Q: The target is the histone-lysine N-methyltransferase, H3 lysine-79 specific, from Protostomia.

Target sequence: MIDEIEITSEDVFLDLGSGVGQVVLQMAAATPCKICLGVEKADVPSRYAEQMTASFKKWMGWYGKKYGEYKLLKGDFLTQEYREKITSASIVFVNNFAFGPTVDHSLKERFADLKDGARIVSSKSFCPLNFRITDRNLS

Starting minibinder: SDEEEEALRFLLFLYEKTRSLLGWDKAYVITIDAGGPREVRVRSGSSSLFALIVRAAERFVRSLLRRR

Here is the predicted structure of the unmutated complex.
Amino acid sequence: MIDEIEITSEDVFLDLGSGVGQVVLQMAAATPCKICLGVEKADVPSRYAEQMTASFKKWMGWYGKKYGEYKLLKGDFLTQEYREKITSASIVFVNNFAFGPTVDHSLKERFADLKDGARIVSSKSFCPLNFRITDRNLS
Amino acid sequence: SDEEEEALRFLLFLYEKTRSLLGWDKAYVITIDAGGPREVRVRSGSSSLFALIVRAAERFVRSLLRRR
């Protein structure tokens, strides 16, 4: 049974490590998100993402299909430039399976400032869940 | 037609890239609230949010293939 997660026009979706942009484009086409963002550091996937967005716009226009606002950004999501984009997101998607402890810690530090109600979907656990450091997490 | 073939190739590529998400062994959904973060381990494809992303991809592809 698939629980429908209610996604509204108030939601901001962010894909950390968005690759060629496939998830971002499909979220923009299928959901009412205010905006769907993707951030990708690597050159080759980012160049493919430019082609993907050109083709997406062409075929959505050809078939008369609507889609929401999206941006596919090239950059390192751990820089200060992206800190606010992360903390402003209401839905964060991240394939963190191969991340090491340094990247994991850096992401948790940013996640500490997410808004109440924010949701993170990941491929590997962020245990321990200690990214509200002042909360001591005393259970 | 030539346009339909180009559109089909684009849609198949997009679908193939999205299906790579099915290669995840499992997914974790973390919800942030006043009491701190809460994490739930879910099997790939059974998470509400993960399933929504996959279904969005399938709906998108099917919508374009119907030529509406």
């Amino acid at each position: 049974m698939i629980d429908e997660i209610e996604i509204t026009s108030e939601d901001v979706f962010l894909d950390l490590g968005s690759g060629v942009g496939q998830v971002v484009l499909q979220m923009a086409a299928a959901t009412p998100c205010k905006i769907c963002l993707g951030v990708e550091k690597a050159d080759v996937p980012s160049r493919y993402a430019e082609q993907m967005t050109a083709s997406f716009k062409k075929w959505m226009g050809w078939y008369g299909k609507k889609y929401g606002e999206y941006k596919l950004l090239k950059g390192d999501f751990l820089t200060q430039e992206y800190r606010e984009k992360i903390t402003s997101a209401s839905i964060v998607f991240v394939n963190n399976f191969a991340f090491g402890p340094t990247v994991d810690h850096s992401l948790k530090e940013r996640f500490a400032d997410l808004k109440d109600g924010a949701r993170i979907v990941s491929s590997k656990s962020f245990c321990p869940l200690n990214f509200r450091i002042t909360d001591r997490n005393l259970s | 037609s030539d346009e339909e073939e180009e559109a089909l190739r684009f849609l198949l590529f997009l679908y193939e890239k999205t299906r790579s998400l099915l290669g995840w062994d499992k997914a974790y959904v973390i919800t942030i609230d006043a009491g701190g973060p809460r994490e739930v381990r879910v099997r790939s494809g059974s998470s509400s949010l993960f399933a929504l992303i996959v279904r969005a991809a399938e709906r998108f592809v099917r919508s374009l293939l119907r030529r509406r």

All structures and outcomes here are computed by a model, and none is measured.

The first candidate makes the replacements S48L and L64Y in the binder's second helix. Ser48 hydrogen-bonds to the backbone of target Asp3, and Leu64 rests against target Tyr63 and Lys65. What happens?

A: It is predicted to bind worse than the starting design. The model cannot place it reliably, so its contacts are unknown. Leucine lacks serine's hydrogen-bonding hydroxyl, which may matter, though the bulkier tyrosine could also be responsible.

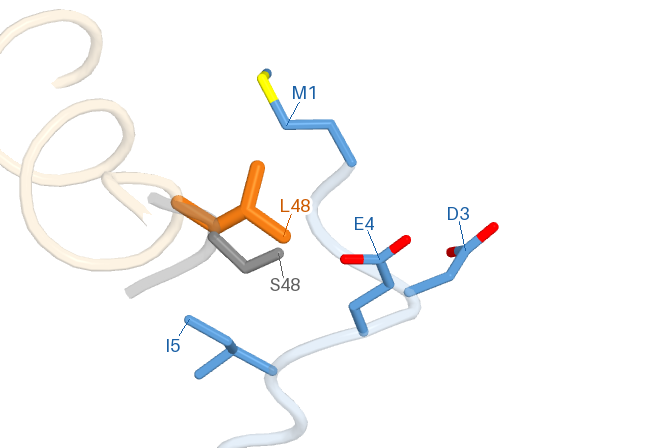
S48L near target Met1, Asp3, Glu4 and Ile5, with the old side chain gray, the new one orange and target residues blue. Throughout, dashed lines are the polar contacts of just the one model drawn; the discussion ignores those that don't recur across predictions.

Q: What about T18S with I30F? In the first helix, Thr18 touches and hydrogen-bonds to target Gln26. In the first strand, Ile30 pairs its backbone with target Ile120 and lies against that residue and Phe126.

A: Predicted binding is about the same, so the starting design stays. Ser18 keeps the hydrogen bond but loses the packing, while Phe30 keeps its predecessor's contacts and adds target Ser125. Preserving the hydroxyl and strand pairing may be enough, or small effects may cancel.

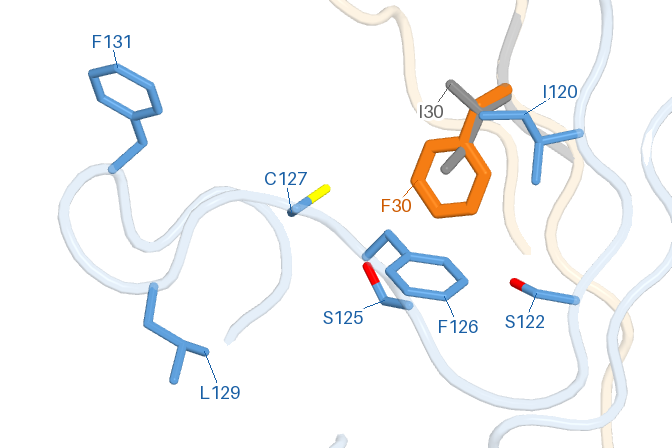
I30F among target Ile120, Ser125 and Phe126.

Q: And S48D with I53Y? Ser48 bonds to the target's Asp3 backbone, and Ile53, in the same helix, meets target Met27 and Phe93.

A: This pair is predicted to diminish binding, and no trustworthy pose emerges. Aspartate may be unwelcome beside the target's acidic Asp3 and Glu4, or tyrosine may be too large and polar for isoleucine's hydrophobic site.

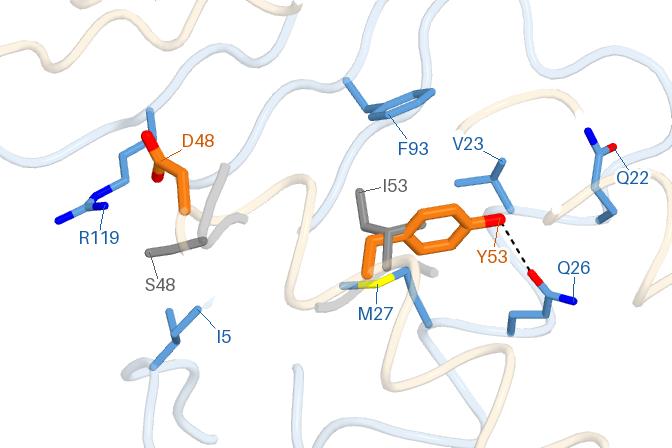
I53Y and S48D, with target Ile5, Gln26, Met27 and Phe93.

Q: Next come F13K and F60Y. Phe13 in the first helix touches target Met52, and Phe60 in the second touches target Ala29, Phe56 and Met60.

A: The candidate is predicted to bind more weakly, with its placement uncertain. Both replacements bring polar groups to hydrophobic contacts, a plausible cost that cannot be assigned to either alone.

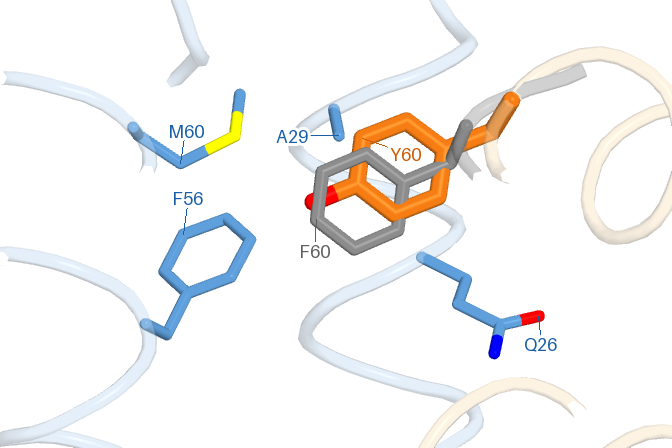
F60Y beside target Ala29, Phe56 and Met60.

Q: How do A51R and L64M fare, both in the second helix? Ala51 has no lasting contact with the target, while Leu64 touches its Tyr63 and Lys65.

A: They are predicted to boost binding greatly, and this becomes the best design so far. Arg51 makes no lasting contact either, and Met64 lies against target Tyr63. The binder's first strand gains contacts with target Asp3 and Ser122 and a hydrogen bond to Arg119, while its second helix loses target Ile5, Ile7 and Ile91. A subtle reseating may be responsible, but neither replacement can be credited alone.

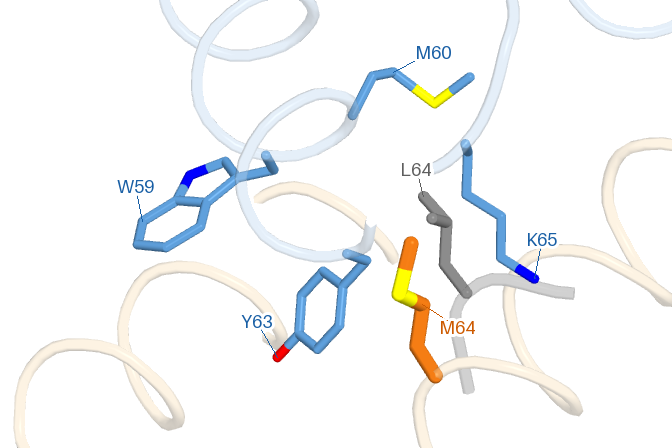
L64M near target Trp59, Met60, Tyr63 and Lys65.

Q: Suppose that design takes E39M and A56K. Glu39, in the second strand, hydrogen-bonds to target Ser125 and the Phe126 backbone. Ala56, in the second helix, just grazes target Gln26 and Ala30.

A: The result is predicted to bind far worse, and the model settles on no dependable pose. Methionine cannot reproduce glutamate's hydrogen bonds, and lysine may crowd a spot where alanine fits.

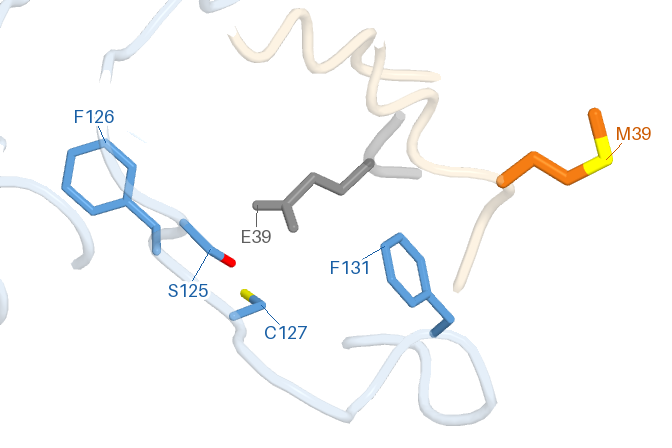
E39M, laid onto the earlier design's pose, near target Ser125, Phe126 and Cys127.

Q: What do E3V and A57N do? Binder Glu3, early in the first helix, lies against target Trp59 and Trp62. Ala57, in the second, only brushes target Gln26.

A: They are predicted to diminish binding. Val3 still touches both tryptophans, and Asn57 presses more closely on Gln26, so these contacts offer no clear explanation. Both new residues are poorer helix formers, which could contribute.

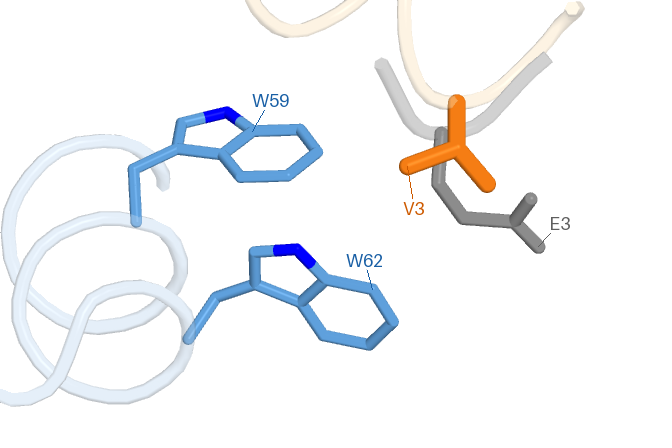
E3V against target Trp59 and Trp62.

Q: Consider K17W with V29M. Lys17 in the first helix touches target Val20 and Gln22, and Val29 in the first strand touches target Asp3.

A: This candidate is predicted to bind much more weakly, and its pose is unreliable. A rigid tryptophan may not fit where flexible lysine does, and methionine gives up the branched shape that suits a strand.

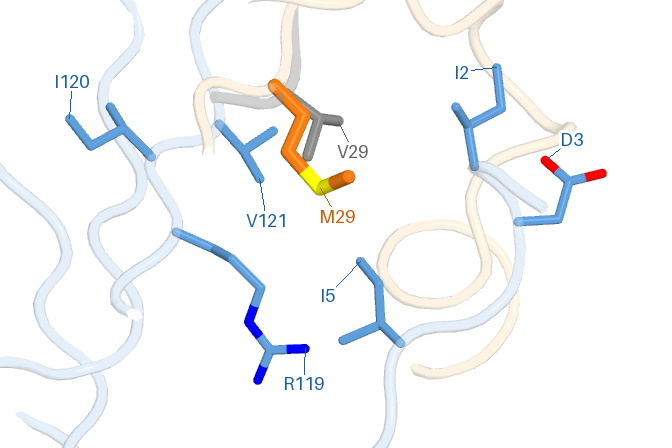
V29M near target Ile2, Asp3, Ile5 and Arg119.

Q: And E6L with I32A? Glu6 in the first helix forms a salt bridge with target Lys58 and touches Trp59. Ile32 nestles against target Leu114 and Ala118, with its strand backbone bonded to Gly117 and Ala118.

A: A large drop in binding is predicted, with no credible placement. Leucine cannot make the salt bridge and alanine removes most of a hydrophobic side chain, so either loss could account for it.

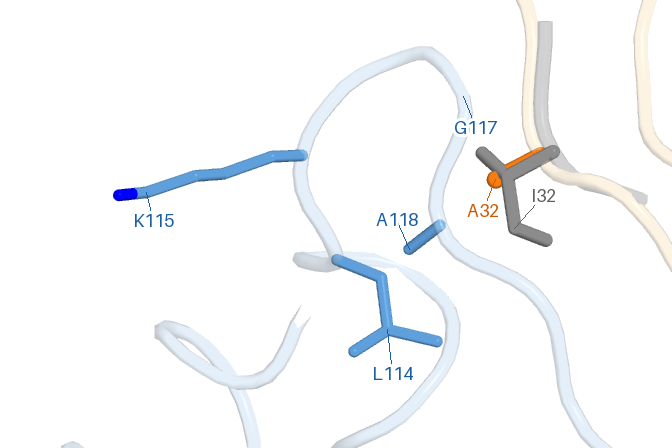
I32A beside target Leu114, Gly117 and Ala118.

Q: What of S48G and A57E? Ser48 now hydrogen-bonds to target Asp3 through both backbone and side chain, and touches Glu4. Ala57 lightly contacts target Gln26.

A: Together they are predicted to bind far worse. Gly48 loses the hydrogen bonds and only skims target Asp3 and Ile5. Glu57 leans on Gln26, while binder Thr18 loses its packing there. Losing the serine anchor and crowding Gln26 are both plausible causes.

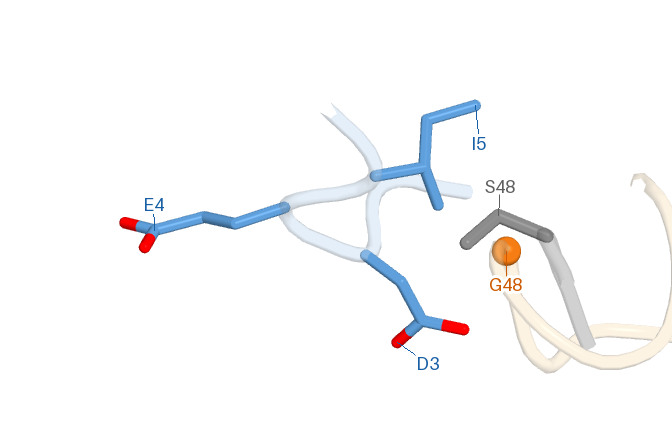
S48G near target Asp3, Glu4 and Ile5.

Q: Another candidate has L49V and F50Y in the second helix. Leu49 reaches target Met27, Phe93 and Val121, and Phe50 meets target Phe93.

A: It is predicted to bind much more weakly. Val49 retains only Val121, and Tyr50 has no stable contact. The shorter valine and more polar tyrosine probably cover this hydrophobic patch less well.

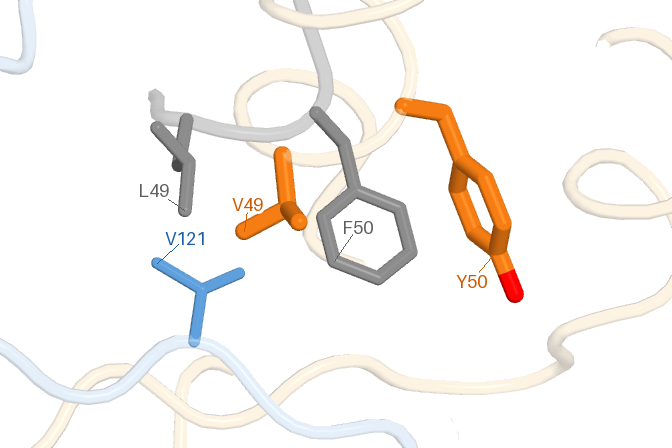
L49V and F50Y, with the old binder laid onto the new pose and target Val121 drawn.

Q: How about L8R and S46D? Leu8 in the first helix makes no consistent target contact, and Ser46, in a loop, grazes target Asp3.

A: This one is predicted to bind better and becomes the best design so far. Arg8 remains off the interface and Asp46 still only grazes Asp3, so contacts do not explain the gain. The charges might suit the binder's own surface or fold.

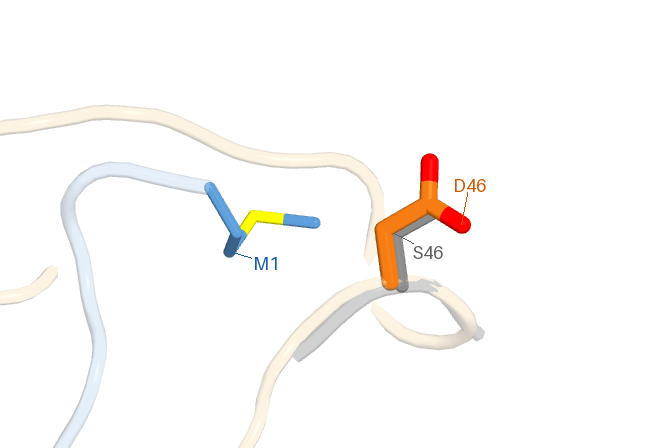
S46D with target Met1.

Q: That design then receives L11A and D33G. Leu11 in the first helix has no regular target partner, and Asp33, in the loop after the first strand, brushes target Asp116.

A: The pair is predicted to bind more tightly, giving a new best design so far. Ala11 has no partner either, and Gly33 stays in light contact with Asp116. Binder Glu39 gains target Cys127, while binder Thr31 loses its hydrogen bond to target Arg119. Glycine may relieve repulsion between the aspartates or ease the turn, though its effect is not isolated.

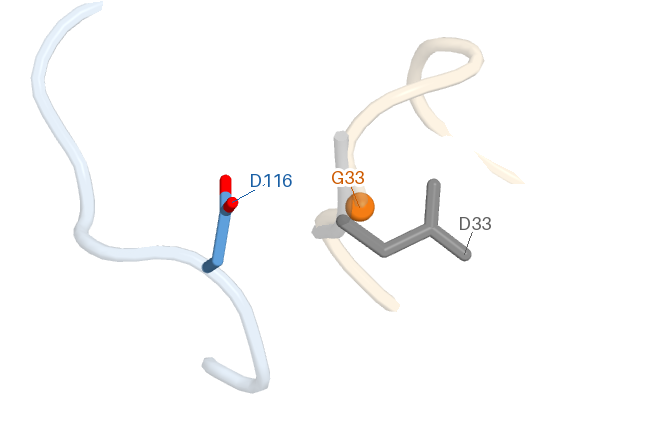
D33G beside target Asp116.

Q: What follows from Y28S and I32F in the first strand? Tyr28 pairs its backbone with target Ser122 and lies along Ser122 through Ser125. Ile32 touches target Leu114 and Ala118.

A: Predicted binding is essentially unchanged, and neither is kept. Both positions retain their backbone bonds. Ser28 packs only against target Ser125, while Phe32 touches Leu114, Ile120 and Phe131, and binder Ile30 loses its packing. Intact strand pairing may cushion these changes, or the larger ring may offset the losses.

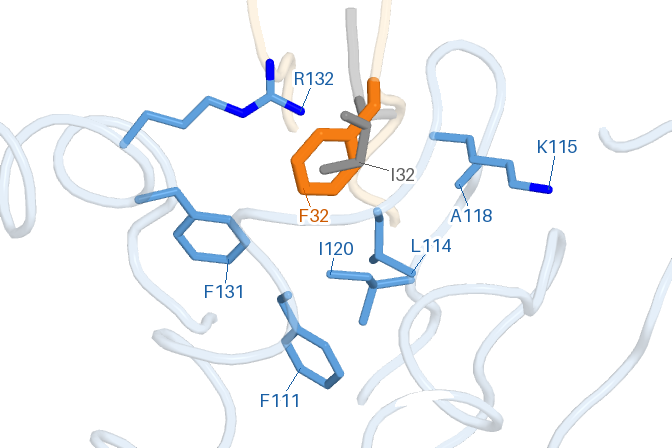
I32F among target Leu114, Ala118, Ile120 and Phe131.

Q: And K26D with A57F? Lys26, in the first strand, is in faint contact with target Ser122 and Ser123, as is Ala57 with target Gln26.

A: They are predicted to diminish binding sharply. Asp26 stays at the fringe, but Phe57 presses on target Gln26, and binder Thr18 again loses its packing there. The bulky ring seems the likelier cause.

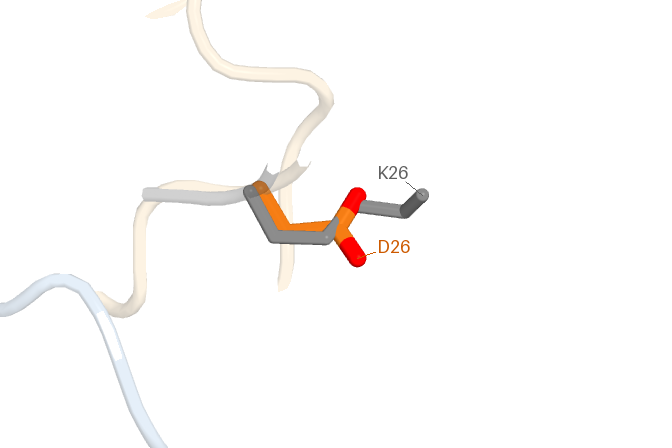
K26D, with no target residue close enough to be drawn.

Q: What if K26D comes with L49I instead? Lys26 skims the same serines, and Leu49 touches target Met27, Phe93 and Val121.

A: The candidate is predicted to bind about as well as the best design so far, which stays. Asp26 remains peripheral, while Ile49 keeps target Val121 and trades the others for Ile5. A hydrophobic residue of leucine's size seems acceptable here, and the apparent tolerance of Asp26 points further toward Phe57 in the previous candidate.

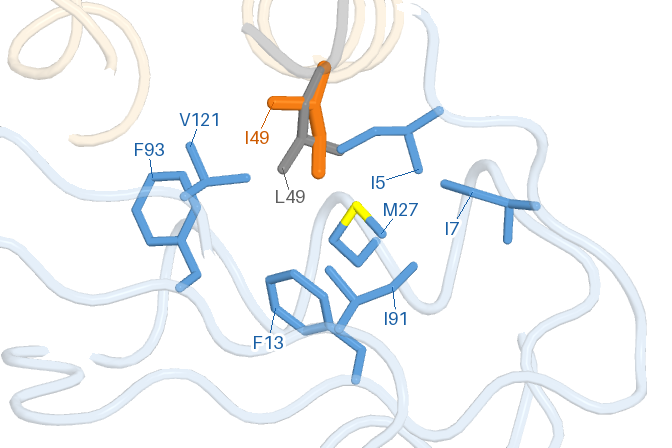
L49I among target Ile5, Met27, Phe93 and Val121.

Q: How does A57F fare alongside M64L? Ala57 brushes target Gln26, and Met64 now lies against target Tyr63 and Lys65.

A: It is predicted to bind far worse. Leu64 touches target Tyr63 and makes a backbone hydrogen bond to it, but loses Lys65. Phe57 presses on target Gln26, which binder Leu14 no longer reaches. Crowding would fit every replacement of Ala57, although the return to leucine may also cost something.

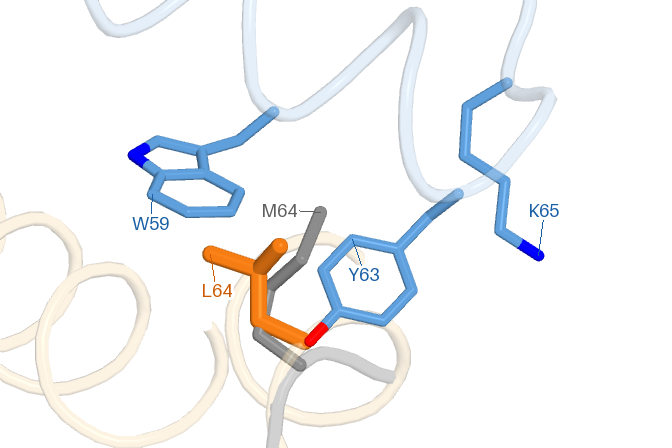
M64L near target Trp59, Tyr63 and Lys65.

Q: Which design is best overall, and what does this target want?

A: The design carrying L8R, L11A, D33G, S46D, A51R and L64M is predicted to bind far better than the start, with a confidently modelled interface.

Final sequence: SDEEEEARRFALFLYEKTRSLLGWDKAYVITIGAGGPREVRVRSGDSSLFRLIVRAAERFVRSMLRRR

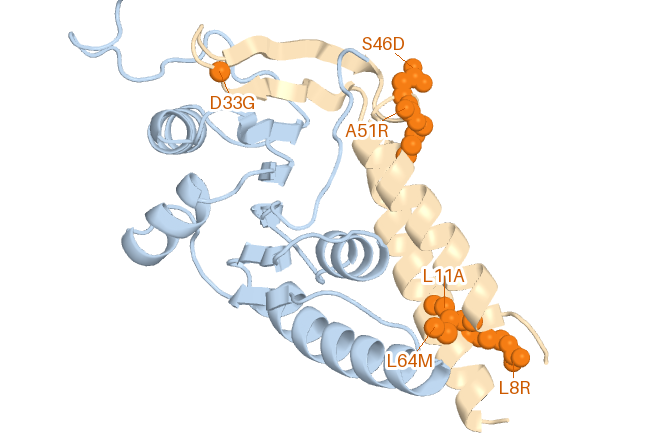
The final complex, with the target pale blue, the binder pale orange and side chains that differ from the start as orange spheres.

Replacements always came in pairs, so lessons about single positions are inferences. The predictions favor a binder strand that pairs with the target backbone through positions 28, 30 and 32, with a sizeable hydrophobic residue at 32. They favor hydrophobic binder side chains against the target's helices and Phe93: phenylalanine at 10, 13, 50 and 60, Trp24, leucine or isoleucine at 49, Ile53 and perhaps Met64. The favored polar anchors on the binder are Glu6 for target Lys58, a hydroxyl at 18 for target Gln26, Glu39 for target Ser125 and Phe126, and Ser48 for target Asp3.

The predicted gains come largely with changes at the fringe of the interface or outside it. The predictions argue against removing those anchors, adding polar groups to hydrophobic contacts, or enlarging binder Ala57, where every bulkier residue meets target Gln26 more closely yet accompanies weaker predicted binding.